Target, an Hpt domain protein from Phycisphaeraceae: MSQVPEPLLSEFADDPDMRELVEMFVEELPGRVSSIEAALAEGLLEDLARLSHQLKGAAGGYGFMPITDAAREVEALAKSGAELDALRGEVDALLGLCRRAQA

Starting antibody Fv: VH: QVQLVQSGAEVAKPGTSVKLSCKASGYTFTGYAIQWVKQRPGQGLEWIGTIFLIYDKTGYAQKFQGKATLTADKSSKTVYMHLSSLASEDSAVYYCARYSYYDFRIMDYWGQGTSVTVSS VL: DIVMTQSHLSMSTSLGDPVSITCKASQDVEFDLAWYQQKPGQSPRRLIYSAASRDIGVPDRFTGSGAGTDFTFTISSVQAEDLAVYYCQQYDGLALTFGGGTKLEIK

Predicted starting complex, target first:
């Protein structure tokens, strides 16, 4: 039971002006997840930092602060040239949050 | 499909004003900002200002404070730019463009431009 | 305001050759950098955002790179339809600012 992750909802889930935009962001997340996975697998740290920077901004704007916080950590590690194992751990945490996101 | 359709060319006398329009279609109007950009003949692009429709806020480049005023009519999905105290340096093509920092739609769709000629 | 500098006002090239256009920001803009193409008589078209992300439908020969203050836009093999003015633009600060533009011409 404690191993089944809860859905992650937007801060703006009940805002009618934001509903369509939140839905669009969530629909785009699988593509962002795939791009981040590819960048990590290829060891492309500048791309990983850039993609994480994009996700940090977008997630915050659409009310997913846990994703923003995780993306900030990935960006920082990628910029610093952290070891792949540490970076993989933070990327896995970020992607886990992304897969839980719901509109 | 996303479209930004701008009003027709303007010829104006120095010291007068002009109001340009930019009508949006094909997307959720209030979900994006509209930016305005100036381009004098043979010259580069200058950002004038942004109107944020969801927050009813505007921001202007310092150079255009007091020169340009952005407003919107949400019912007609139209943004307006008023240019005051026209002078020869205001002769330019003016573009509107769609903007959203959050999903990286920075000026992803542009209007066709409106030519303003200030006769002197 | 953040000043964006494109050091070359124009560049001459031959069809098929690579070309690179540079852009320098007066302060750190992270990855918040876009590149626009403007052909004569047309509206600008965004090609690159976030320093290196290509817009949908933009050919692979167009690439962007860089972060912070130093950015490069590259066309790997120039084609006739690439003759245009190219502008960089930062969107990190409160005011959005463009570089002065670099005109690509055939030699």
């Amino acid at each position: 039971m404690s191993q089944v992750p809860e859905p992650l909802l937007s801060e703006f889930a009940d805002d009618p002006d934001m509903r369509e935009l939140v839905e669009m962001f969530v629909e785009e997340l699988p593509g962002r997840v795939s791009s981040i996975e590819a960048a990590l697998a290829e060891g492309l740290l500048e791309d990983l930092a850039r993609l994480s920077h994009q996700l940090k901004g977008a997630a915050g704007g659409y009310g997913f602060m846990p994703i923003t916080d995780a993306a900030r950590e990935v960006e920082a590690l990628a910029k610093s040239g952290a070891e792949l194992d540490a970076l993989r751990g933070e990327v896995d945490a970020l992607l886990g949050l992304c897969r839980r996101a719901q509109a | 499909q996303v479209q930004l359709v701008q009003s027709g060319a303007e010829v104006a006398k120095p010291g007068t004003s002009v109001k340009l329009s930019c009508k949006a279609s094909g997307y959720t109007f209030t979900g994006y900002a509209i930016q305005w950009v100036k381009q004098r003949p043979g010259q580069g692009l200058e950002w004038i200002g942004t109107i944020f429709l969801i927050y009813d806020k505007t921001g202007y480049a310092q150079k255009f404070q007091g020169k340009a005023t952005l407003t919107a009519d949400k019912s007609s999905k139209t943004v307006y730019m008023h240019l005051s105290s026209l002078a020869s340096e205001d002769s330019a093509v003016y573009y509107c463009a769609r903007y959203s920092y959050y999903d990286f739609r920075i000026m992803d769709y542009w209007g066709q431009g409106t030519s303003v000629t200030v006769s002197s | 305001d953040i000043v964006m500098t494109q050091s070359h006002l124009s560049m001459s090239t031959s069809l098929g050759d690579p070309v690179s256009i540079t852009c320098k920001a007066s302060q750190d803009v992270e990855f918040d950098l876009a590149w626009y193409q403007q052909k004569p008589g047309q509206s600008p078209r965004r090609l690159i955002y976030s320093a290196a992300s290509r817009d949908i439908g933009v050919p692979d020969r167009f690439t962007g790179s860089g972060a912070g203050t130093d950015f490069t836009f590259t066309i790997s093999s120039v084609q006739a339809e690439d003759l245009a003015v190219y502008y960089c633009q930062q969107y990190d600060g409160l005011a959005l600012t463009f570089g002065g533009g670099t005109k690509l011409e055939i030699k």

The site is helical apart from loop residues Pro16 and Asp17. The heavy chain meets Asp17, Met18, Glu20, Glu28, Gly61 and Tyr62, the light chain meets Ala49, Arg50, His53 and Lys79, and both reach Gln54. Antibody residues carry H: or L: and are numbered sequentially along each chain; unprefixed residues belong to the target. All structures and binding effects here are computed, not measured. Each step alters the incumbent, the best design so far, and is judged against it.

Problem 1. What does L:p.Ser50Pro do in CDR-L2?

Solution. Predicted binding is reduced. The serine packs against Gln54 and hydrogen-bonds to it, while the variant has no reliable pose. Proline lacks the hydroxyl and restricts the backbone, and either could matter. The starting design stays.

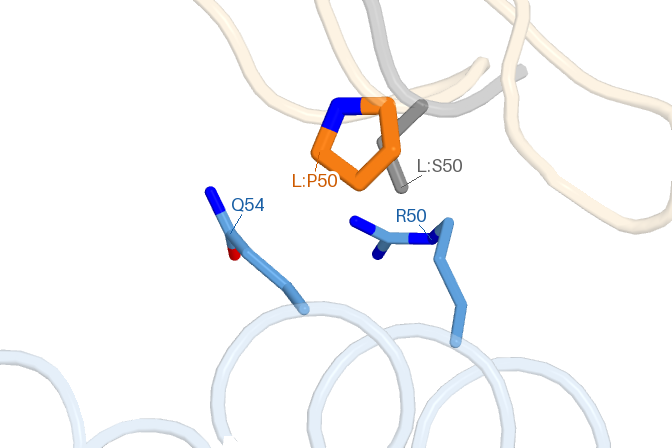
L:p.Ser50Pro near Arg50 and Gln54, with the old side chain gray, the new one orange and target residues blue. Here and below, any dashes link polar atoms that lie close in one sampled model; the text follows the consensus of the predictions, so the two can differ.

Problem 2. How does H:p.Ile54Val/L:p.Ser50Arg, in CDR-H2 and CDR-L2, fare?

Solution. The predicted effect is strongly negative, and the complex cannot be modelled with confidence. Valine shortens a side chain resting on Asp17 and Met18, while arginine puts bulk and positive charge near Arg50. Either may be responsible, and neither is kept.

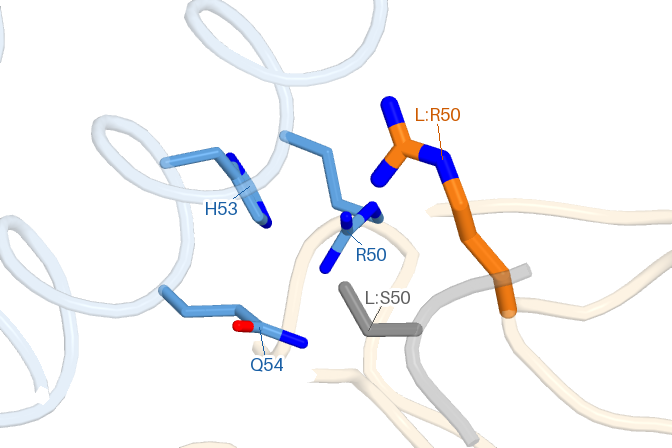
L:p.Ser50Arg beside Arg50, His53 and Gln54.

Problem 3. What follows from L:p.Ser53Ile in CDR-L2?

Solution. Predicted binding is essentially unchanged. Hydrogen bonds to Arg50 and Gln54 give way to packing on Arg50, and L:Ser50 also loses its bond to Gln54. Elsewhere, H:Asp103 gains a salt bridge to Arg32, which H:Arg105 also approaches. Gains and losses may cancel, and the incumbent stays.

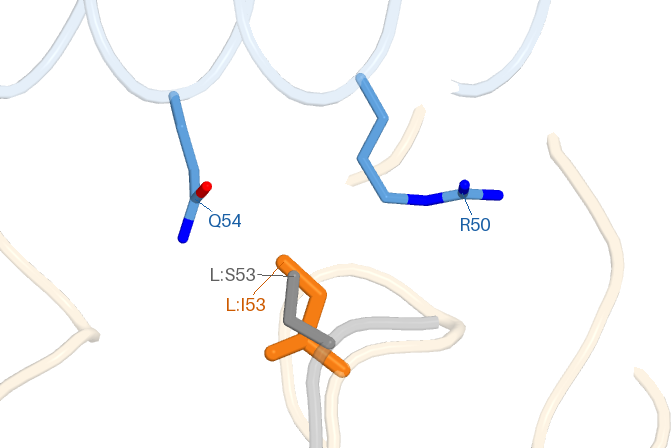
L:p.Ser53Ile with Arg50 and Gln54.

Problem 4. What is the effect of H:p.Thr28Lys in CDR-H1?

Solution. It is predicted to be helpful. Threonine's hydrogen bond to Glu20 is replaced by packing against both Asp17 and Glu20, an acidic pair that plausibly suits a long, positive side chain. Meanwhile H:Asp103 gains contacts with Arg32 and Ala58, and H:Arg105 loses its salt bridge to Glu28. This variant becomes the incumbent.

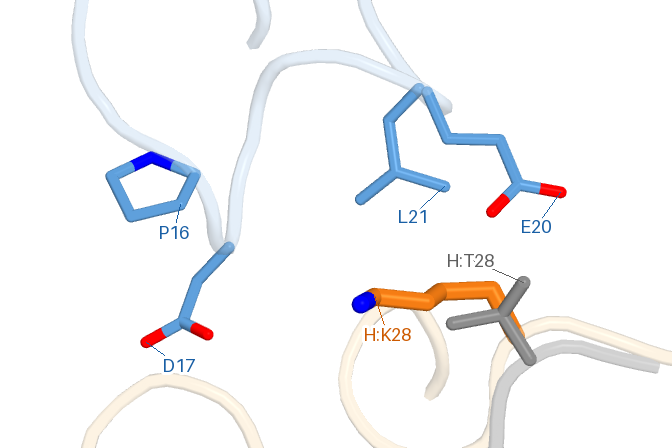
H:p.Thr28Lys among Pro16, Asp17, Glu20 and Leu21.

Problem 5. How does H:p.Arg105Ala in CDR-H3 compare?

Solution. Predicted binding is improved. In the incumbent, this arginine lies against Arg32, pressing two positive charges together. Alanine hardly reaches that residue, so relief of repulsion is the likely benefit. The change is carried forward.

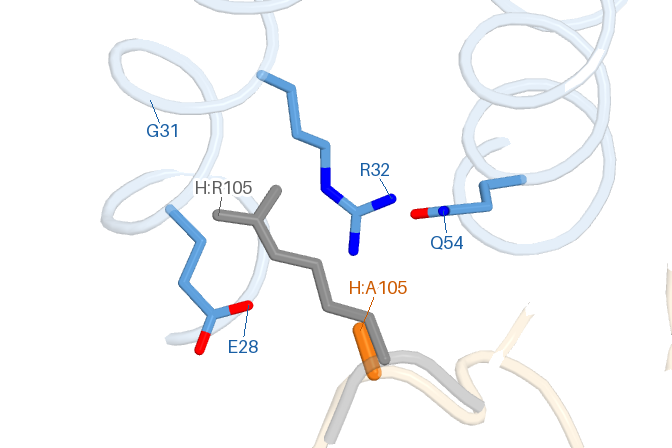
H:p.Arg105Ala near Glu28, Arg32 and Gln54.

Problem 6. What happens with L:p.Phe31Arg in CDR-L1?

Solution. Predicted binding is greatly reduced. The phenyl ring lies across Ala49, Arg50, His53 and Lys79, whereas the arginine variant finds no dependable placement. Losing the ring and adding positive charge among basic residues probably both count. The change is dropped.

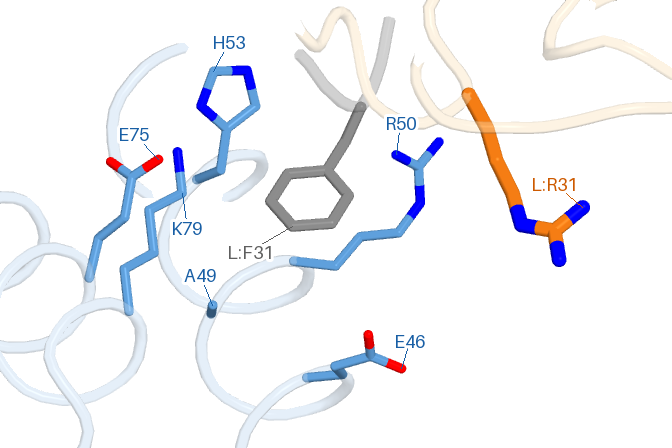
L:p.Phe31Arg facing Ala49, Arg50, His53 and Lys79.

Problem 7. What does H:p.Tyr32Glu do in CDR-H1?

Solution. The predicted effect is negative. Tyrosine packs on Leu21, but glutamate only grazes Leu21 and Tyr62. A carboxylate seems a poor substitute for a ring on this hydrophobic surface, and the tyrosine stays.

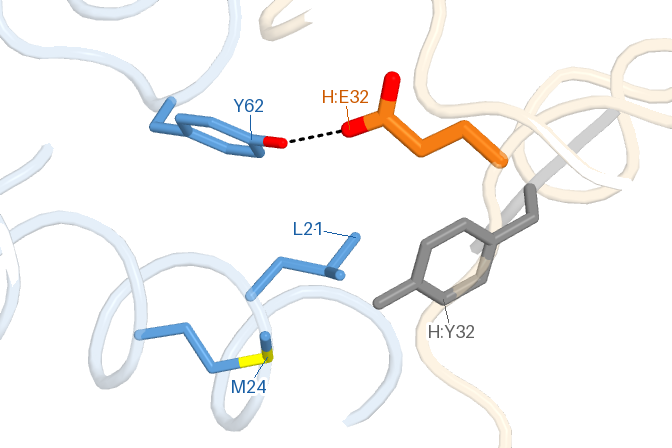
H:p.Tyr32Glu with Leu21, Met24 and Tyr62.

Problem 8. How does L:p.Ser53Val in CDR-L2 fare?

Solution. It is predicted to be very harmful and is discarded. Valine gives up the hydrogen bonds to Arg50 and Gln54 and scarcely meets either residue. Isoleucine also lost these bonds in step 3 but packed on Arg50, so valine may be too short to compensate. L:Glu30 gains a hydrogen bond to His53, while H:Ser100 loses one to Tyr62 and H:Asp103 leaves Ala58.

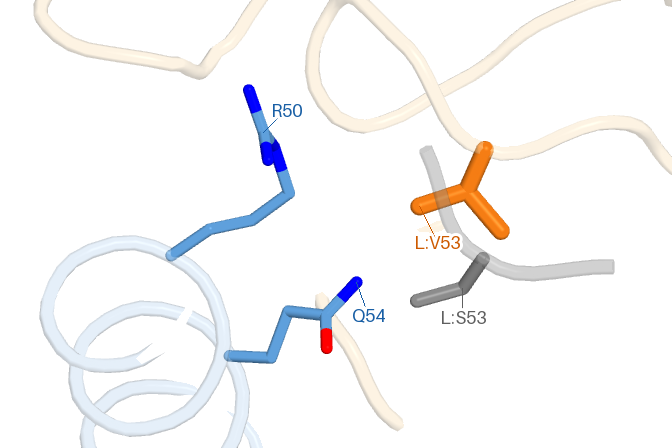
L:p.Ser53Val beside Arg50 and Gln54.

Problem 9. What comes of H:p.Asp103Ser/L:p.Ala52Val, in CDR-H3 and CDR-L2?

Solution. Predicted binding falls sharply, and no trustworthy pose emerges. The aspartate, although close to the like-charged Glu28, forms a salt bridge with Arg32 and packs on Ala58 and Tyr62. Serine cannot supply that charge, and valine may crowd Arg50 where alanine fits. The two effects cannot be separated, and the incumbent stands.

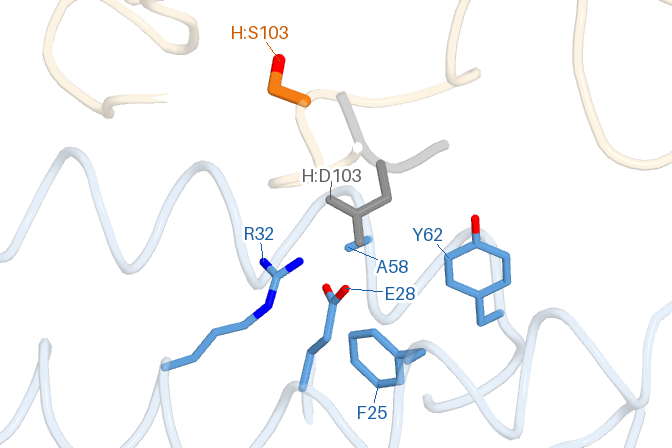
H:p.Asp103Ser laid onto the earlier design's pose, near Glu28, Arg32, Ala58 and Tyr62.

Problem 10. What about L:p.Tyr49Phe/L:p.Ala52Pro, in the framework and CDR-L2?

Solution. The predicted effect is strongly negative, so both are rejected. Local contacts do not explain it: either ring just brushes Gln54, and proline packs on Arg50 as alanine does. Farther away, L:Glu30 gains a hydrogen bond to His53 and H:Ser100 loses its bond to Tyr62.

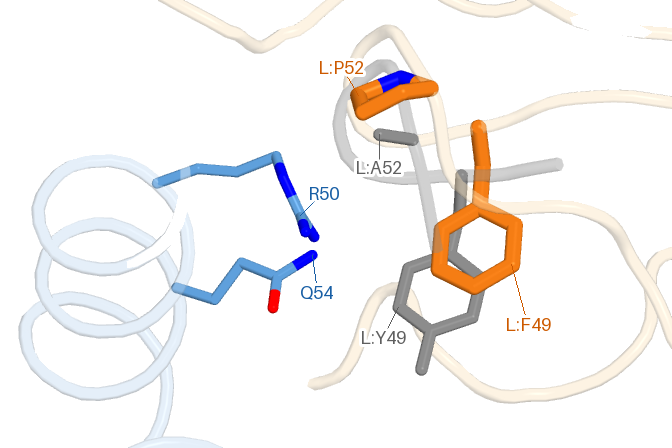
L:p.Tyr49Phe/L:p.Ala52Pro with Arg50 and Gln54.

Problem 11. What does L:p.Phe31Ile do in CDR-L1?

Solution. Predicted binding is much reduced. Isoleucine holds on to Arg50 and His53 but misses Ala49 and Lys79. L:Ser50 gains packing on Arg50, and the H:Ser100 bond to Tyr62 disappears. Together with step 6, this suggests a need for a broad, flat ring, beyond hydrophobicity alone. Phenylalanine remains.

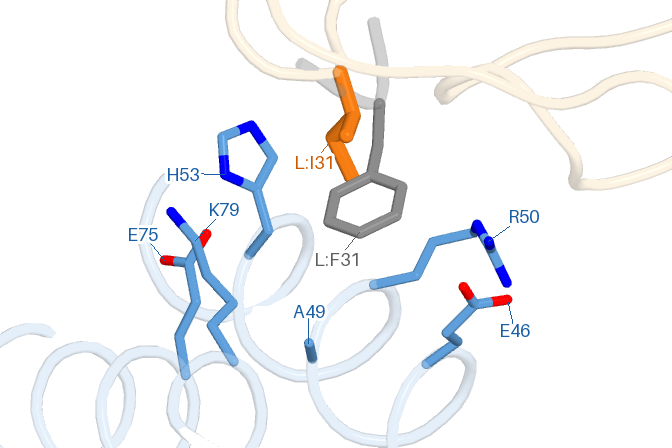
L:p.Phe31Ile near Ala49, Arg50, His53 and Lys79.

Problem 12. How does L:p.Tyr49Leu/L:p.Ser50Met, spanning the framework and CDR-L2, compare?

Solution. The pair is predicted to be very harmful, leaving the pose uncertain, and is not kept. L:Tyr49 has only marginal contact with Gln54, whereas L:Ser50 hydrogen-bonds to it. Every replacement of this serine has come with an unreliable pose, hinting that a small polar residue fits best, though the leucine could contribute here.

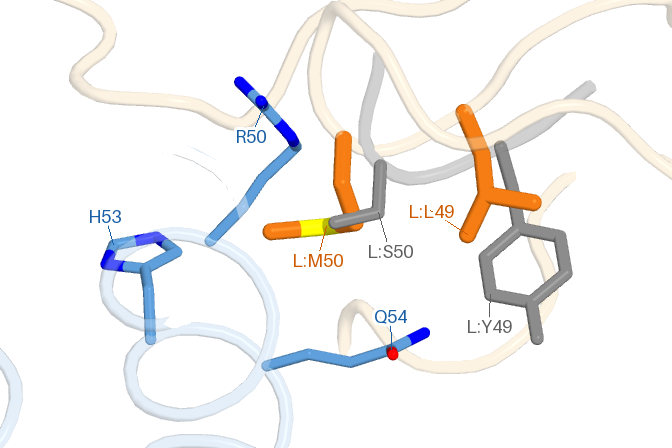
L:p.Tyr49Leu/L:p.Ser50Met beside Arg50, His53 and Gln54.

Problem 13. What follows from H:p.Lys28Leu/L:p.Ala52Gly, in CDR-H1 and CDR-L2?

Solution. The predicted effect is large and negative. In the incumbent, lysine forms a salt bridge with Asp17; leucine settles on Leu21 instead. Glycine gives up most of alanine's contact with Arg50. Either loss could account for the result, and the incumbent is retained.

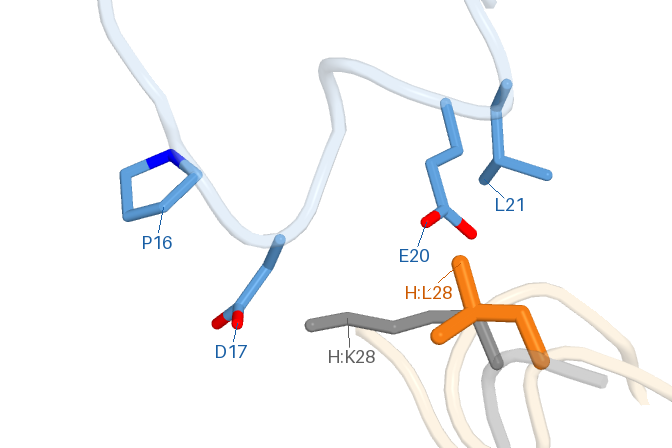
H:p.Lys28Leu among Asp17, Glu20 and Leu21.

Problem 14. What is the effect of H:p.Tyr102Leu in CDR-H3?

Solution. Predicted binding is reduced. Tyrosine covers Gly61 and Tyr62, but leucine reaches only Tyr62. The contacts of H:Ser100 with Tyr62 and of H:Asp103 with Ala58 also suffer. Glycine leaves a flat spot on a helix, which a ring probably covers better than a branched chain. Tyrosine stays.

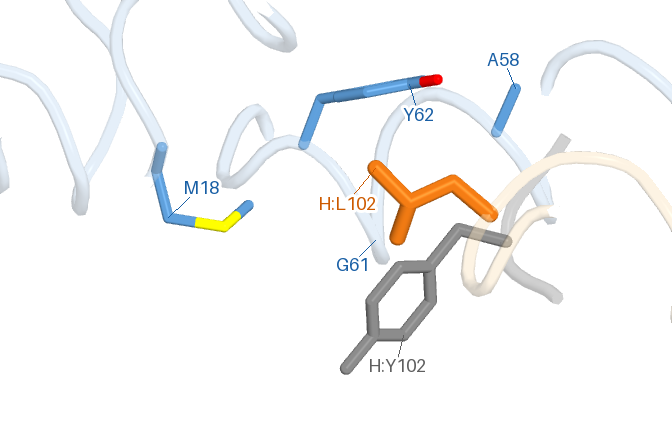
H:p.Tyr102Leu with Ala58, Gly61 and Tyr62.

Problem 15. How does H:p.Tyr32Phe/H:p.Ser100Leu, in CDR-H1 and CDR-H3, fare?

Solution. Predicted binding is greatly improved. Phenylalanine preserves the packing on Leu21 without a hydroxyl. Leucine trades serine's hydrogen bond to Tyr62 for packing on it, and H:Asp103 now hydrogen-bonds to Tyr62. A more hydrophobic cover with that polar partner supplied nearby may explain the gain, but neither change can be credited alone. Both enter the incumbent.

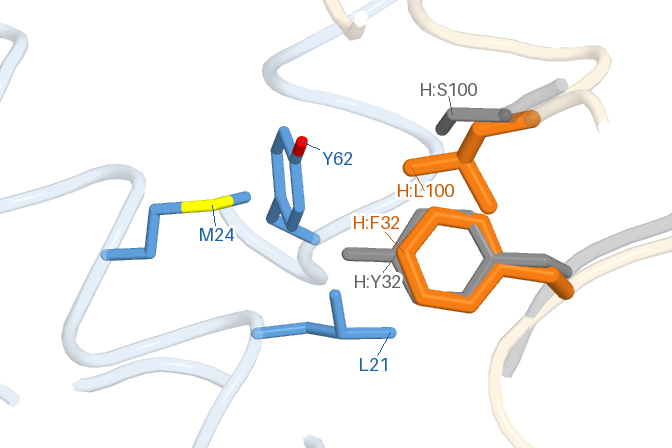
H:p.Tyr32Phe/H:p.Ser100Leu near Leu21, Met24 and Tyr62.

Problem 16. What happens with H:p.Tyr102Pro in CDR-H3?

Solution. It is predicted to be very harmful. Besides packing on Gly61 and Tyr62, this tyrosine makes a backbone-to-backbone hydrogen bond with Ala58. Proline touches Gly57 and Gly61 but loses both that bond and Tyr62. As with leucine, the missing aromatic ring probably matters, and backbone restriction may add to the cost. The change is rejected.

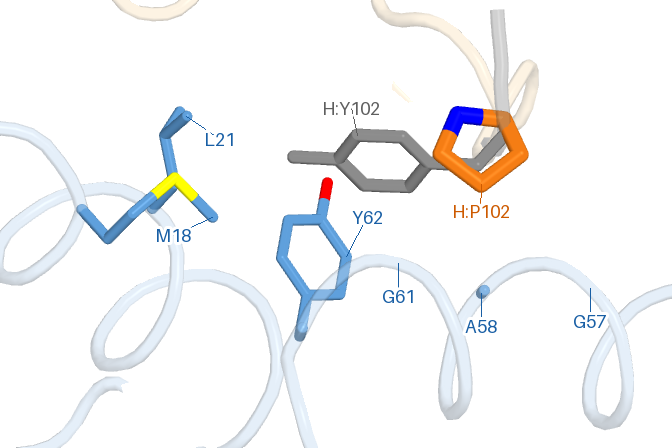
H:p.Tyr102Pro beside Gly57, Ala58, Gly61 and Tyr62.

Problem 17. What does L:p.Glu30Ser do in CDR-L1?

Solution. It is predicted to be harmless, with no clear gain. Glutamate packs on His53 and pairs with Lys79 but sits near the negative Glu75. Serine sheds both attraction and repulsion and hydrogen-bonds to His53, apparently an even trade. The incumbent stays.

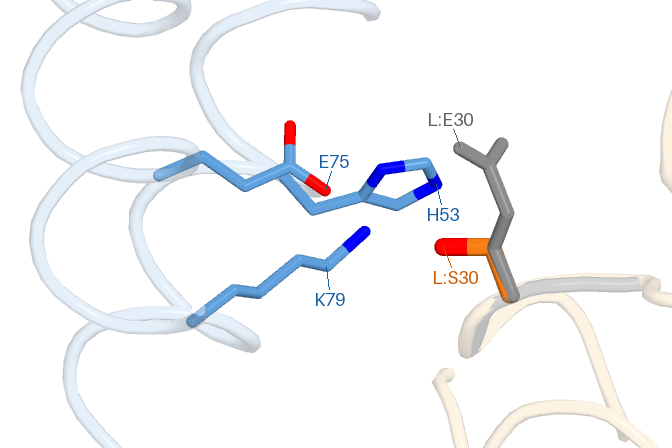
L:p.Glu30Ser with His53, Glu75 and Lys79.

Problem 18. How does L:p.Phe31Tyr in CDR-L1 compare?

Solution. Predicted binding is about unchanged. Tyrosine retains the incumbent's packing on Glu46, Ala49, Arg50 and His53, reaches Lys79 and hydrogen-bonds to Glu46. The extra contacts bring no evident benefit, suggesting that the ring is what counts. Phenylalanine is kept.

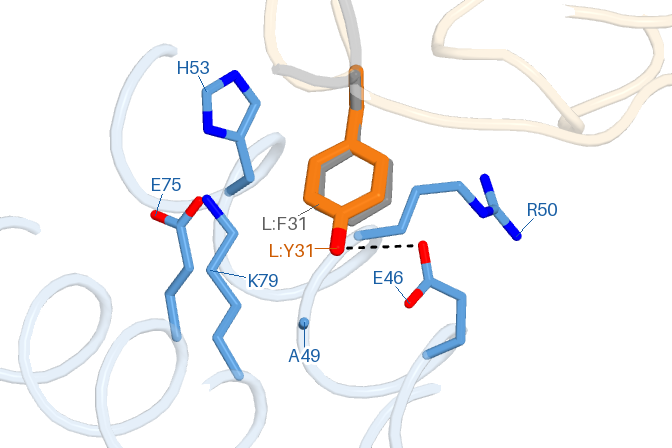
L:p.Phe31Tyr facing Glu46, Ala49, Arg50, His53 and Lys79.

The best design overall comes from step 15 and carries H:p.Thr28Lys/H:p.Tyr32Phe/H:p.Ser100Leu/H:p.Arg105Ala, with the original light chain. Its interface is modelled confidently, and its predicted binding is far better than at the start.

Final design: VH: QVQLVQSGAEVAKPGTSVKLSCKASGYKFTGFAIQWVKQRPGQGLEWIGTIFLIYDKTGYAQKFQGKATLTADKSSKTVYMHLSSLASEDSAVYYCARYLYYDFAIMDYWGQGTSVTVSS VL: DIVMTQSHLSMSTSLGDPVSITCKASQDVEFDLAWYQQKPGQSPRRLIYSAASRDIGVPDRFTGSGAGTDFTFTISSVQAEDLAVYYCQQYDGLALTFGGGTKLEIK

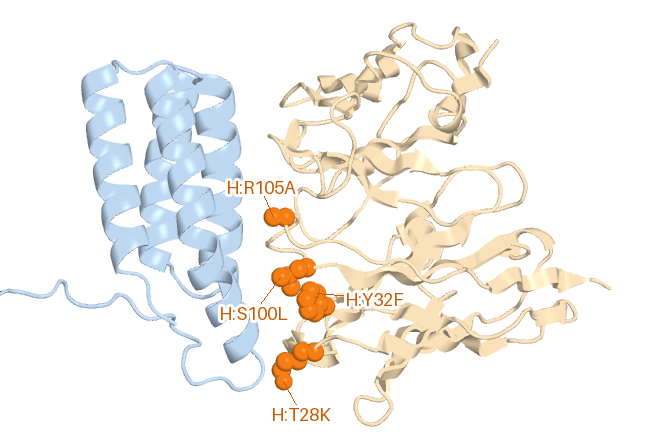
The whole final complex, with the target pale blue, the binder pale orange and side chains that differ from the start as orange spheres.

The predictions favor hydrophobic cover over Leu21, Met24 and Tyr62, supplied by H:Phe32, H:Ile106 and H:Leu100, and aromatic rings at H:102, over Gly61 and Tyr62, and at L:31, across Arg50 and His53. They favor complementary charges too: lysine at H:28 near Asp17 and, less certainly, aspartate at H:103 near Arg32, with a small neutral residue at H:105. CDR-L2 appears best left with L:Ser50, L:Ala52 and L:Ser53, though isoleucine is tolerated at L:53, as are serine at L:30 and tyrosine at L:31. The predictions argue against positive charge beside Arg32 or at L:31, glutamate against Leu21, valine at L:53, and exchanging either key ring for an aliphatic side chain.